# A nanobody against a NIPSNAP domain, one contact at a time

The target is a NIPSNAP domain-containing protein, and the sequence here may be just one domain of it. The site is a largely helical surface with several charged side chains, bordered by a loop and a strand.

Target sequence: MNLTCFIRYQIDPFQREAFQAYAEHWGRIIPRCGGHLLGYFLPHEGSNDIAWGLIGFDGLAAYEAYRARLKADPEGRENFQRAQRGRFILREERSFCEGVPGTLNLQPR

Starting nanobody: QVQLQESGGGLVQPGGSLRLSCAASGSILSLYDVGWYRQPPGKQREWVATIFRSGSIYYADSVKGRFAISRDNAKNTVYLQMNDLKPEDTAVYYCNAQRGPRESWGQGTQVTVSS

In silico complex, binder last:
């Protein structure tokens, strides 16, 4: 695993629970579609509307294949639509970063 | 917001071919991951094929080798060429355009494969 996708979510702070459920669904779906889920993180201190999801991949080709598997996964399809209907994600940004050797302490799923 | 219009559906005999079109307005399709889904009678909508913004193409196993997705940027249109059609391909076919957390759907076009 040589890349980590950092997904920064700006969420509706009045729909925190909807985002939490959304993340819990991804917790089951992402690993079976080939994503190495490191975790989802809800806002706690500071801003009230920034959440994170961290997913590892063996490269951008693996990431693209993973996205195709998500489209084929009926629960993945439904979770995506749930966010569309609920509008609890206001903005989503993705950064693909390399881990610095010797500093990685999270275990992928 | 991109608006999508499917066309090209119809009645065809097993083994036949159809070409579906998904024409877009309101935005440029090359900015999107564009795909086809289908809903067979009485069943959930299922994924068929996607052409990503990168140009990479993926197919569901049930259609691989028989269907071909392509994009014509000059016409702002995505196509699904369906060959060797089978009765199980009978469905309403929907075009989908996705960019980030947002997606748009067309109204659907009926494909019926019957002898």

Numbering is sequential along each chain. All structures and outcomes here are computed predictions, untested by experiment. Substitutions are always in the nanobody, and each design is compared with the current lead, initially the starting sequence.

## CDR2 and the tip of CDR3

Would Phe52Trp + Ser56Tyr + Gly100Asn + Arg102His leave the nanobody worse at gripping the target, or better? Far worse, by prediction. In the lead, Phe52 rests against the target's Arg67, Ala68 and Lys71, while Ser56 hydrogen-bonds to its Glu64. The variant has no reliable placement, perhaps because larger rings crowd this helix.

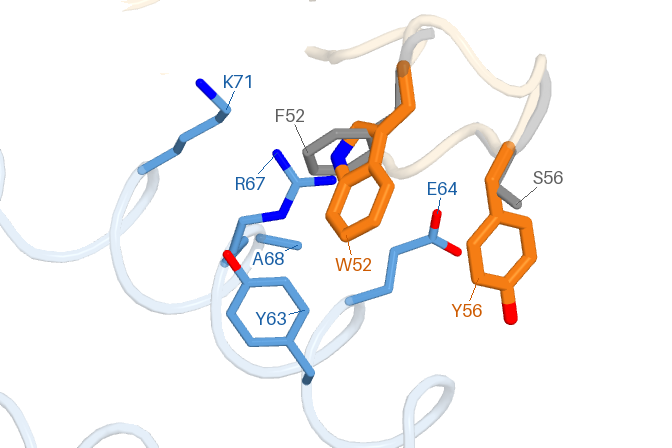
Phe52Trp and Ser56Tyr overlaid on the lead's pose near Glu64, Arg67 and Lys71, with old side chains gray, new ones orange and target residues blue. Dashes in these pictures mark polar contacts in a single prediction; the description keeps to bonds found in a majority of the models.

Does Phe52Asp + Pro101Tyr + Glu103Arg give the target a stronger partner? No, a much weaker one is predicted. The Phe52 ring goes, and Glu103, which paired with the target's Arg77, turns positive. Either change could explain why the model cannot settle on a complex.

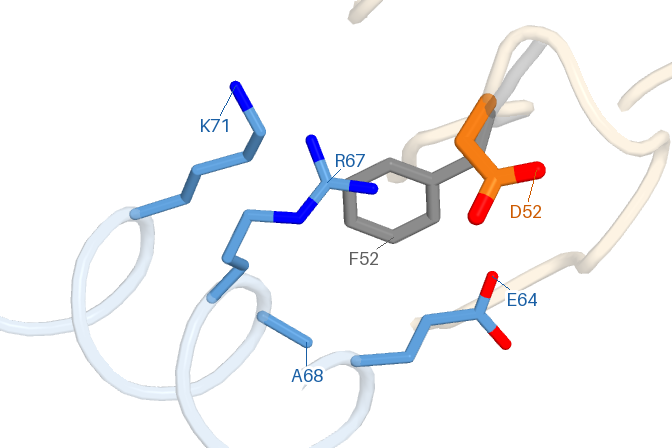
Phe52Asp on the lead's pose, beside the target's Arg67, Ala68 and Lys71.

Is Thr50Val + Phe52Val + Gly100Ser + Pro101Arg better, worse or a tie? Much worse in the model, with no dependable fit. Thr50 and Phe52 both lean on the target's Lys71. Valine removes the hydroxyl from one and the ring's broad surface from the other, though the CDR3 changes may also matter.

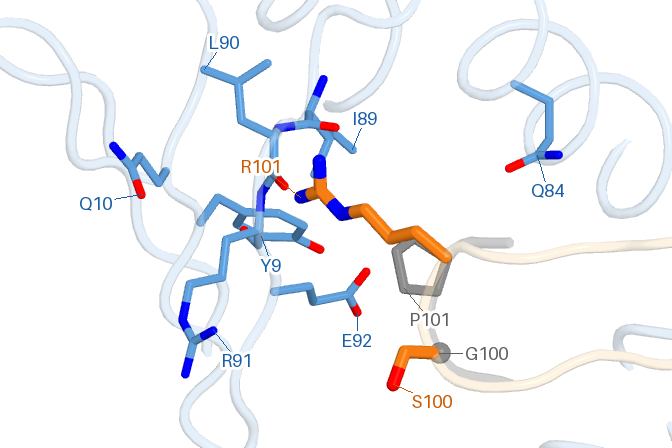
Pro101Arg and Gly100Ser on the lead's pose, near the target's Gln84, Ile89 and Glu92.

How does Leu31Ile + Ser54Asp + Tyr58Phe + Arg102Asp bind compared with the lead? Far more weakly, the prediction says, and its position is uncertain. Ser54 hydrogen-bonded to the target's Glu64, which an aspartate might repel. Phenylalanine keeps the ring with which Tyr58 covered the target's Glu64, Ala65 and Ala68.

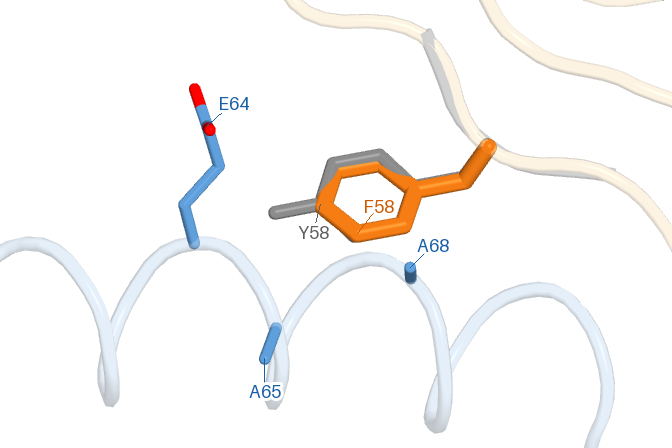
Tyr58Phe on the lead's pose, against the target's Glu64, Ala65 and Ala68.

## The charged contacts of CDR1 and CDR3

Is Asp33Glu + Ser54Ile + Ser56Gly + Gly100Arg a gain or a loss? A predicted gain, and it becomes the current lead. Asp33 formed a salt bridge with the target's Arg67 alone, whereas the longer Glu33 also reaches Lys71. Arg100 pairs with the target's Glu92 and lies against Arg94, though its charge sits close to both Arg94 and Arg67. The backbone of the nanobody's Glu103 gains a hydrogen bond to Gln84. Together, these changes apparently outweigh losing both serine bonds to Glu64.

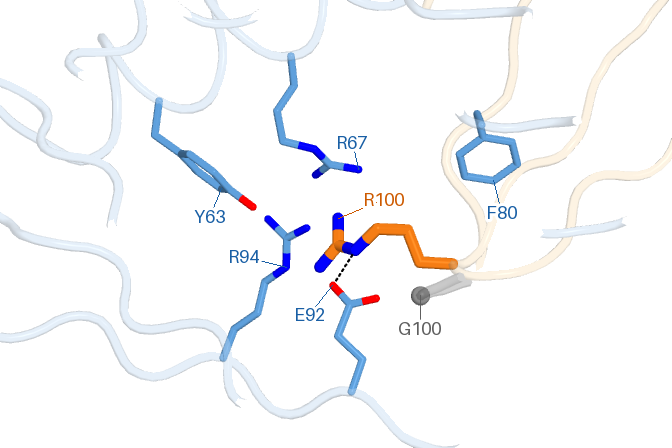
Gly100Arg among the target's Arg67, Glu92 and Arg94.

Would Gly56Met + Pro101Lys + Glu103Leu help or hurt? It is predicted to hurt badly, leaving no convincing complex. Glu103 engaged the target's Arg77, Phe80, Gln81 and Gln84. Leucine can supply neither the salt bridge nor a side-chain hydrogen bond, a plausible cause.

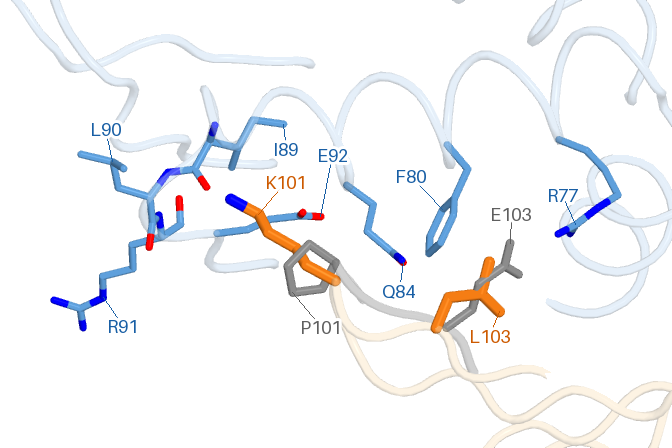
Glu103Leu and Pro101Lys on the lead's pose, near the target's Arg77, Phe80 and Gln84.

Does Tyr58Lys + Arg102Phe + Glu103Trp make a stronger partner? No, a far weaker one in the model, which cannot place it securely. Replacing Arg102 removes a positive charge near the target's Arg87. But Tyr58's ring and Glu103's acid also go, which probably costs more.

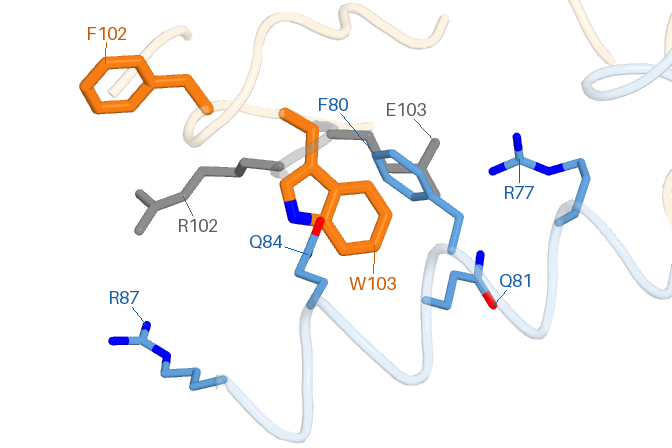
Glu103Trp and Arg102Phe on the lead's pose, near the target's Arg77, Phe80 and Arg87.

## The rings along the helix

Is Gly56Pro + Tyr58Phe + Pro101Asp better, worse or tied? Much worse, as computed, with the docking unresolved. In this lead, Tyr58 hydrogen-bonds to the target's Glu64, which phenylalanine's side chain cannot do. Proline might also strain CDR2 where glycine left it flexible.

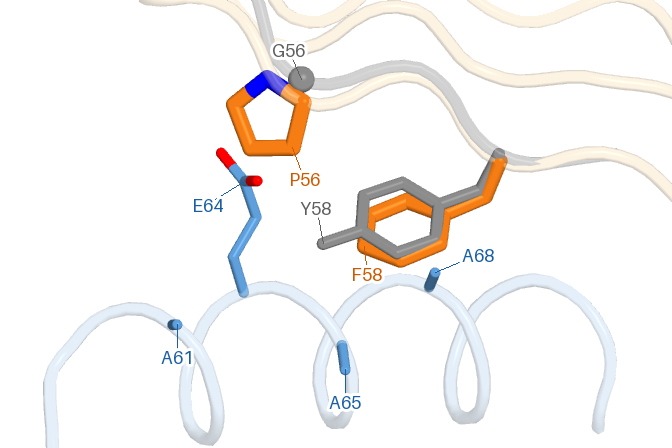
Tyr58Phe and Gly56Pro on the lead's pose, beside the target's Ala61, Glu64 and Ala68.

How does Phe52Tyr + Tyr58Arg + Pro101Ile compare in binding? It is expected to bind far more weakly, and no clear arrangement emerges. Phe52 gains only a hydroxyl, but Tyr58 loses its ring. A flexible arginine may cover the target's Ala65 and Ala68 less well.

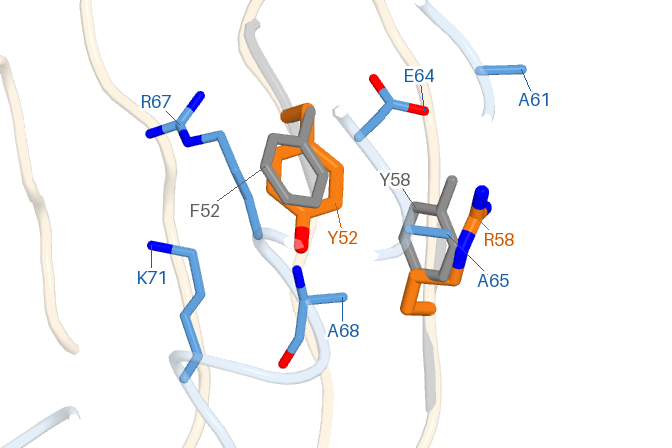
Tyr58Arg and Phe52Tyr on the lead's pose, along the target's Glu64, Ala68 and Lys71.

Is Phe52Ala + Gly56Ser + Arg100Lys + Glu103Arg a gain or a loss? A large predicted loss, without a trustworthy structure. Alanine strips away most of Phe52's packing surface, and Arg103 would put a positive charge where the target's Arg77 had an acidic partner.

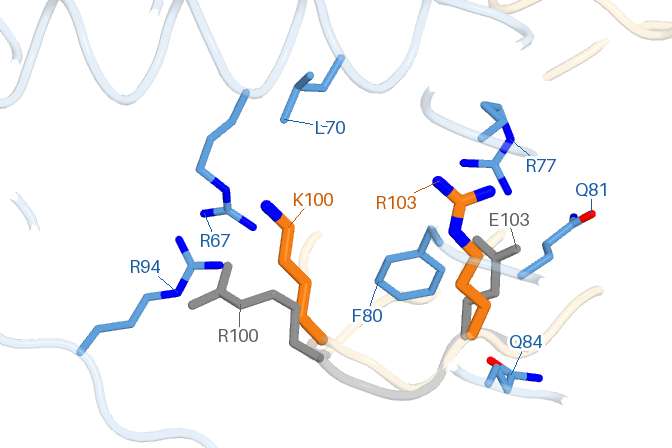
Arg100Lys and Glu103Arg on the lead's pose, near the target's Arg67, Arg77 and Arg94.

## Around the target's Lys71 and Glu64

Would Glu33Tyr + Gln98Ile improve binding or worsen it? The model has it far worse, with no firm binding mode. Glu33 bridged the target's Arg67 and Lys71, while Gln98 hydrogen-bonded to Lys71 and touched Phe80. That lysine therefore loses two polar partners at once, a likely penalty.

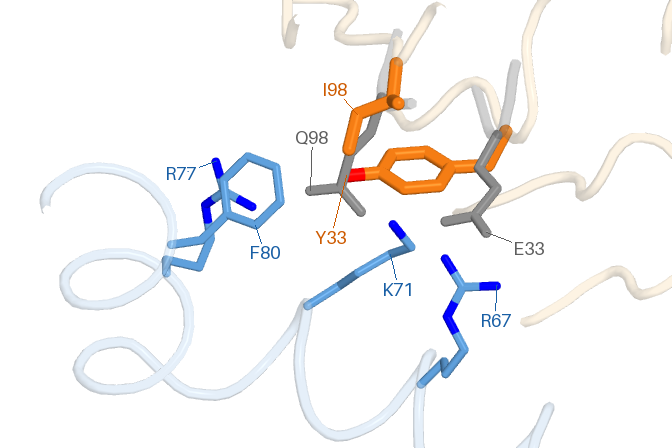
Glu33Tyr and Gln98Ile on the lead's pose, near the target's Arg67, Lys71 and Phe80.

Does Ile54Arg + Tyr58His + Pro101Asn offer a stronger partner? Yes, by prediction, and it takes over as the current lead. His58 preserves tyrosine's packing and its hydrogen bond to the target's Glu64. Arg54 makes no lasting contact, and Asn101 only grazes the target. The nanobody's Arg100 loses both its salt bridge to Glu92 and its awkward closeness to Arg94. These contacts do not clearly explain the gain.

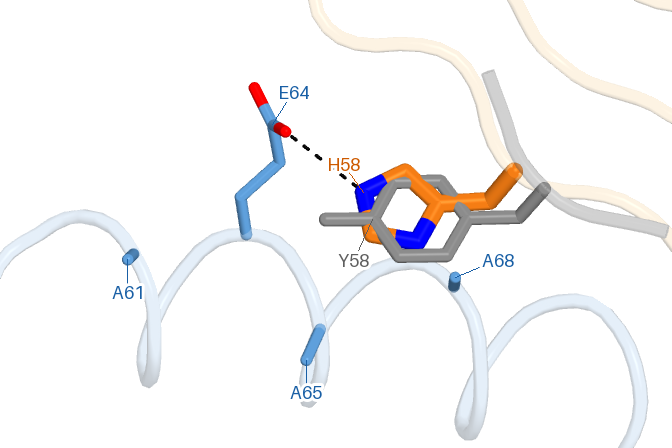
Tyr58His beside the target's Glu64, Ala65 and Ala68.

Is Glu33Asp + Gly56Ser + His58Tyr better, worse or even? Far worse in the prediction, although all three restore starting residues. Ser56 regains its hydrogen bond to the target's Glu64, and Tyr58 matches histidine's contacts. Asp33 keeps the target's Arg67 but falls short of Lys71. That missing salt bridge is the clearest suspect, though it is not tested alone.

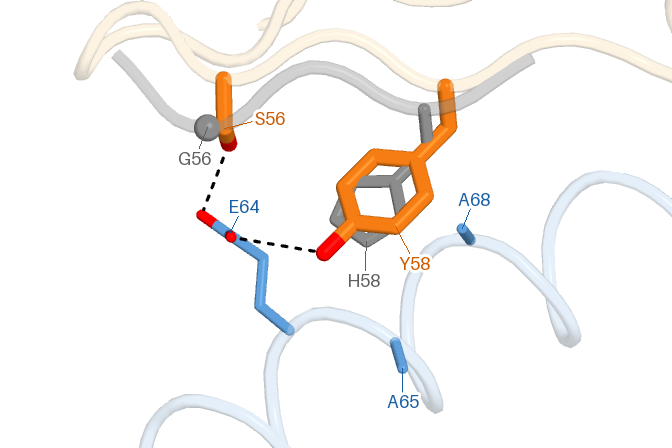
His58Tyr and Gly56Ser near the target's Glu64, Ala65 and Ala68.

## CDR3 and the neighborhood of Arg67

How does Asn101Gln + Arg102Leu bind relative to the lead? About equally, the model suggests, so the lead stands. Gln101 packs against the target's Ile89 and makes a backbone hydrogen bond to Gln84, while the nanobody's Glu103 loses its own bond to Gln84. Leu102 removes a like charge near the target's Arg87 but makes only glancing contact. The changes seem to cancel.

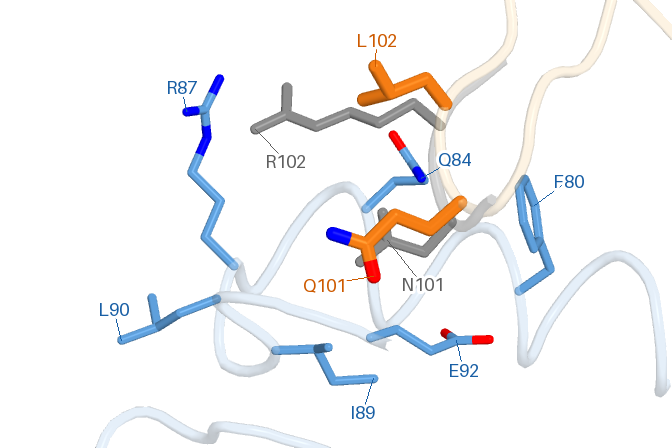
Asn101Gln and Arg102Leu near the target's Gln84, Arg87 and Ile89.

Is Glu33Arg + Glu103Gly a gain or a loss? A steep computed loss, with the complex left undefined. The acids that paired with the target's Arg67, Lys71 and Arg77 both disappear, and Arg33 would probably be repelled by the first two.

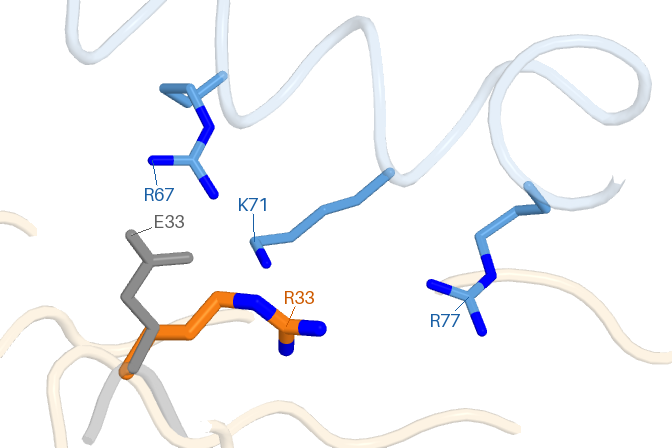
Glu33Arg on the lead's pose, facing the target's Arg67, Lys71 and Arg77.

Would Tyr32Pro + Arg100Gly loosen the nanobody's hold on the target or tighten it? It is predicted to tighten it, making this the current lead. Arg100 had only been brushing the target's Phe80 and Glu92, whereas Gly100 hydrogen-bonds to Arg67 through its backbone. Position 32 has no stable contact before or after, so any effect of proline is presumably through loop shape.

Elsewhere, the nanobody's Glu33 gains packing against Lys71, Tyr37 a hydrogen bond to Arg77, and Arg54 contact with Leu60. Its Phe52 leaves Lys71 and His58 leaves Glu64. Neither substitution can claim this rearrangement alone.

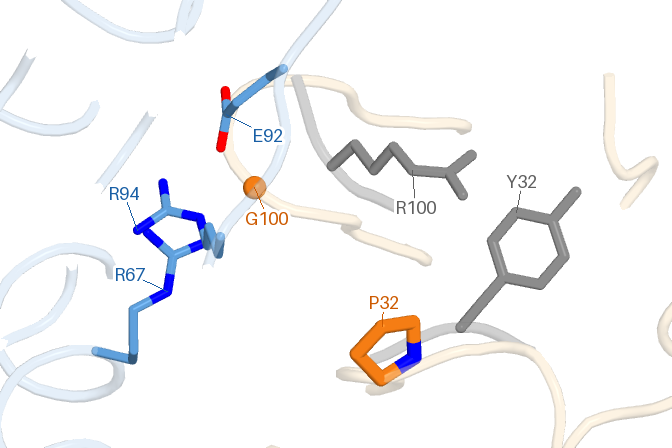
Arg100Gly and Tyr32Pro, with the target's Arg67, Glu92 and Arg94.

Does Glu33Tyr + Arg54Glu give the target a stronger partner? No, a much weaker one is expected, and its placement is unreliable. Tyrosine gives up Glu33's two salt bridges. In the lead, Arg54 pairs with the target's Glu64, so glutamate would likely turn attraction into repulsion.

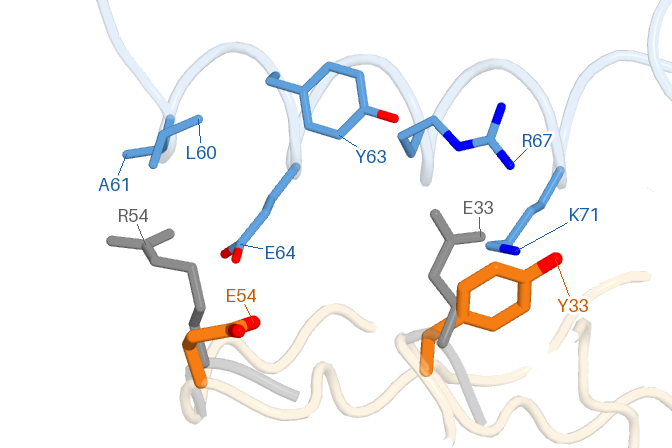
Glu33Tyr and Arg54Glu on the lead's pose, near the target's Leu60, Glu64, Arg67 and Lys71.

## The whole interface

The best design carries Tyr32Pro + Asp33Glu + Ser54Arg + Ser56Gly + Tyr58His + Pro101Asn, with position 100 back to glycine. It is predicted to bind far better than the start, with a confidently modelled interface.

Final nanobody: QVQLQESGGGLVQPGGSLRLSCAASGSILSLPEVGWYRQPPGKQREWVATIFRRGGIHYADSVKGRFAISRDNAKNTVYLQMNDLKPEDTAVYYCNAQRGNRESWGQGTQVTVSS

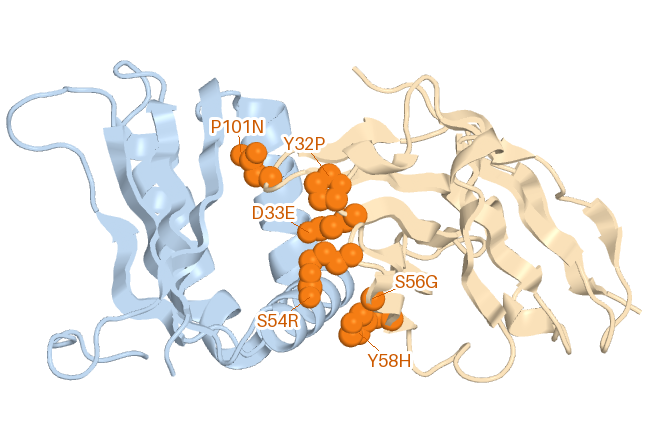
The final complex, with the target pale blue, the nanobody pale orange and side chains that differ from the start as orange spheres.

Because substitutions always came in groups, individual preferences are inferences. The predictions favor complementary charge: glutamate at nanobody position 33, long enough to reach the target's Arg67 and Lys71, glutamate at 103 for Arg77, and arginine at 54 for Glu64.

They also favor rings against the helix, with the nanobody's Phe52 on Glu64 and Arg67, and its His58 on Ala65 and Ala68. Glycine at 100 offers its backbone to the target's Arg67, and Gln98 supplies a polar partner for Lys71. In the framework, Tyr37 meets the target's Arg77, while Trp47 and Thr50 pack against Lys71. Positions 101 and 102 appear more forgiving.

The changes to avoid are removing or reversing the charge at 33 or 103, putting an acid at 54, and replacing Phe52 or trading the ring at 58 for a long basic side chain. Every design containing one of these is predicted to bind far worse.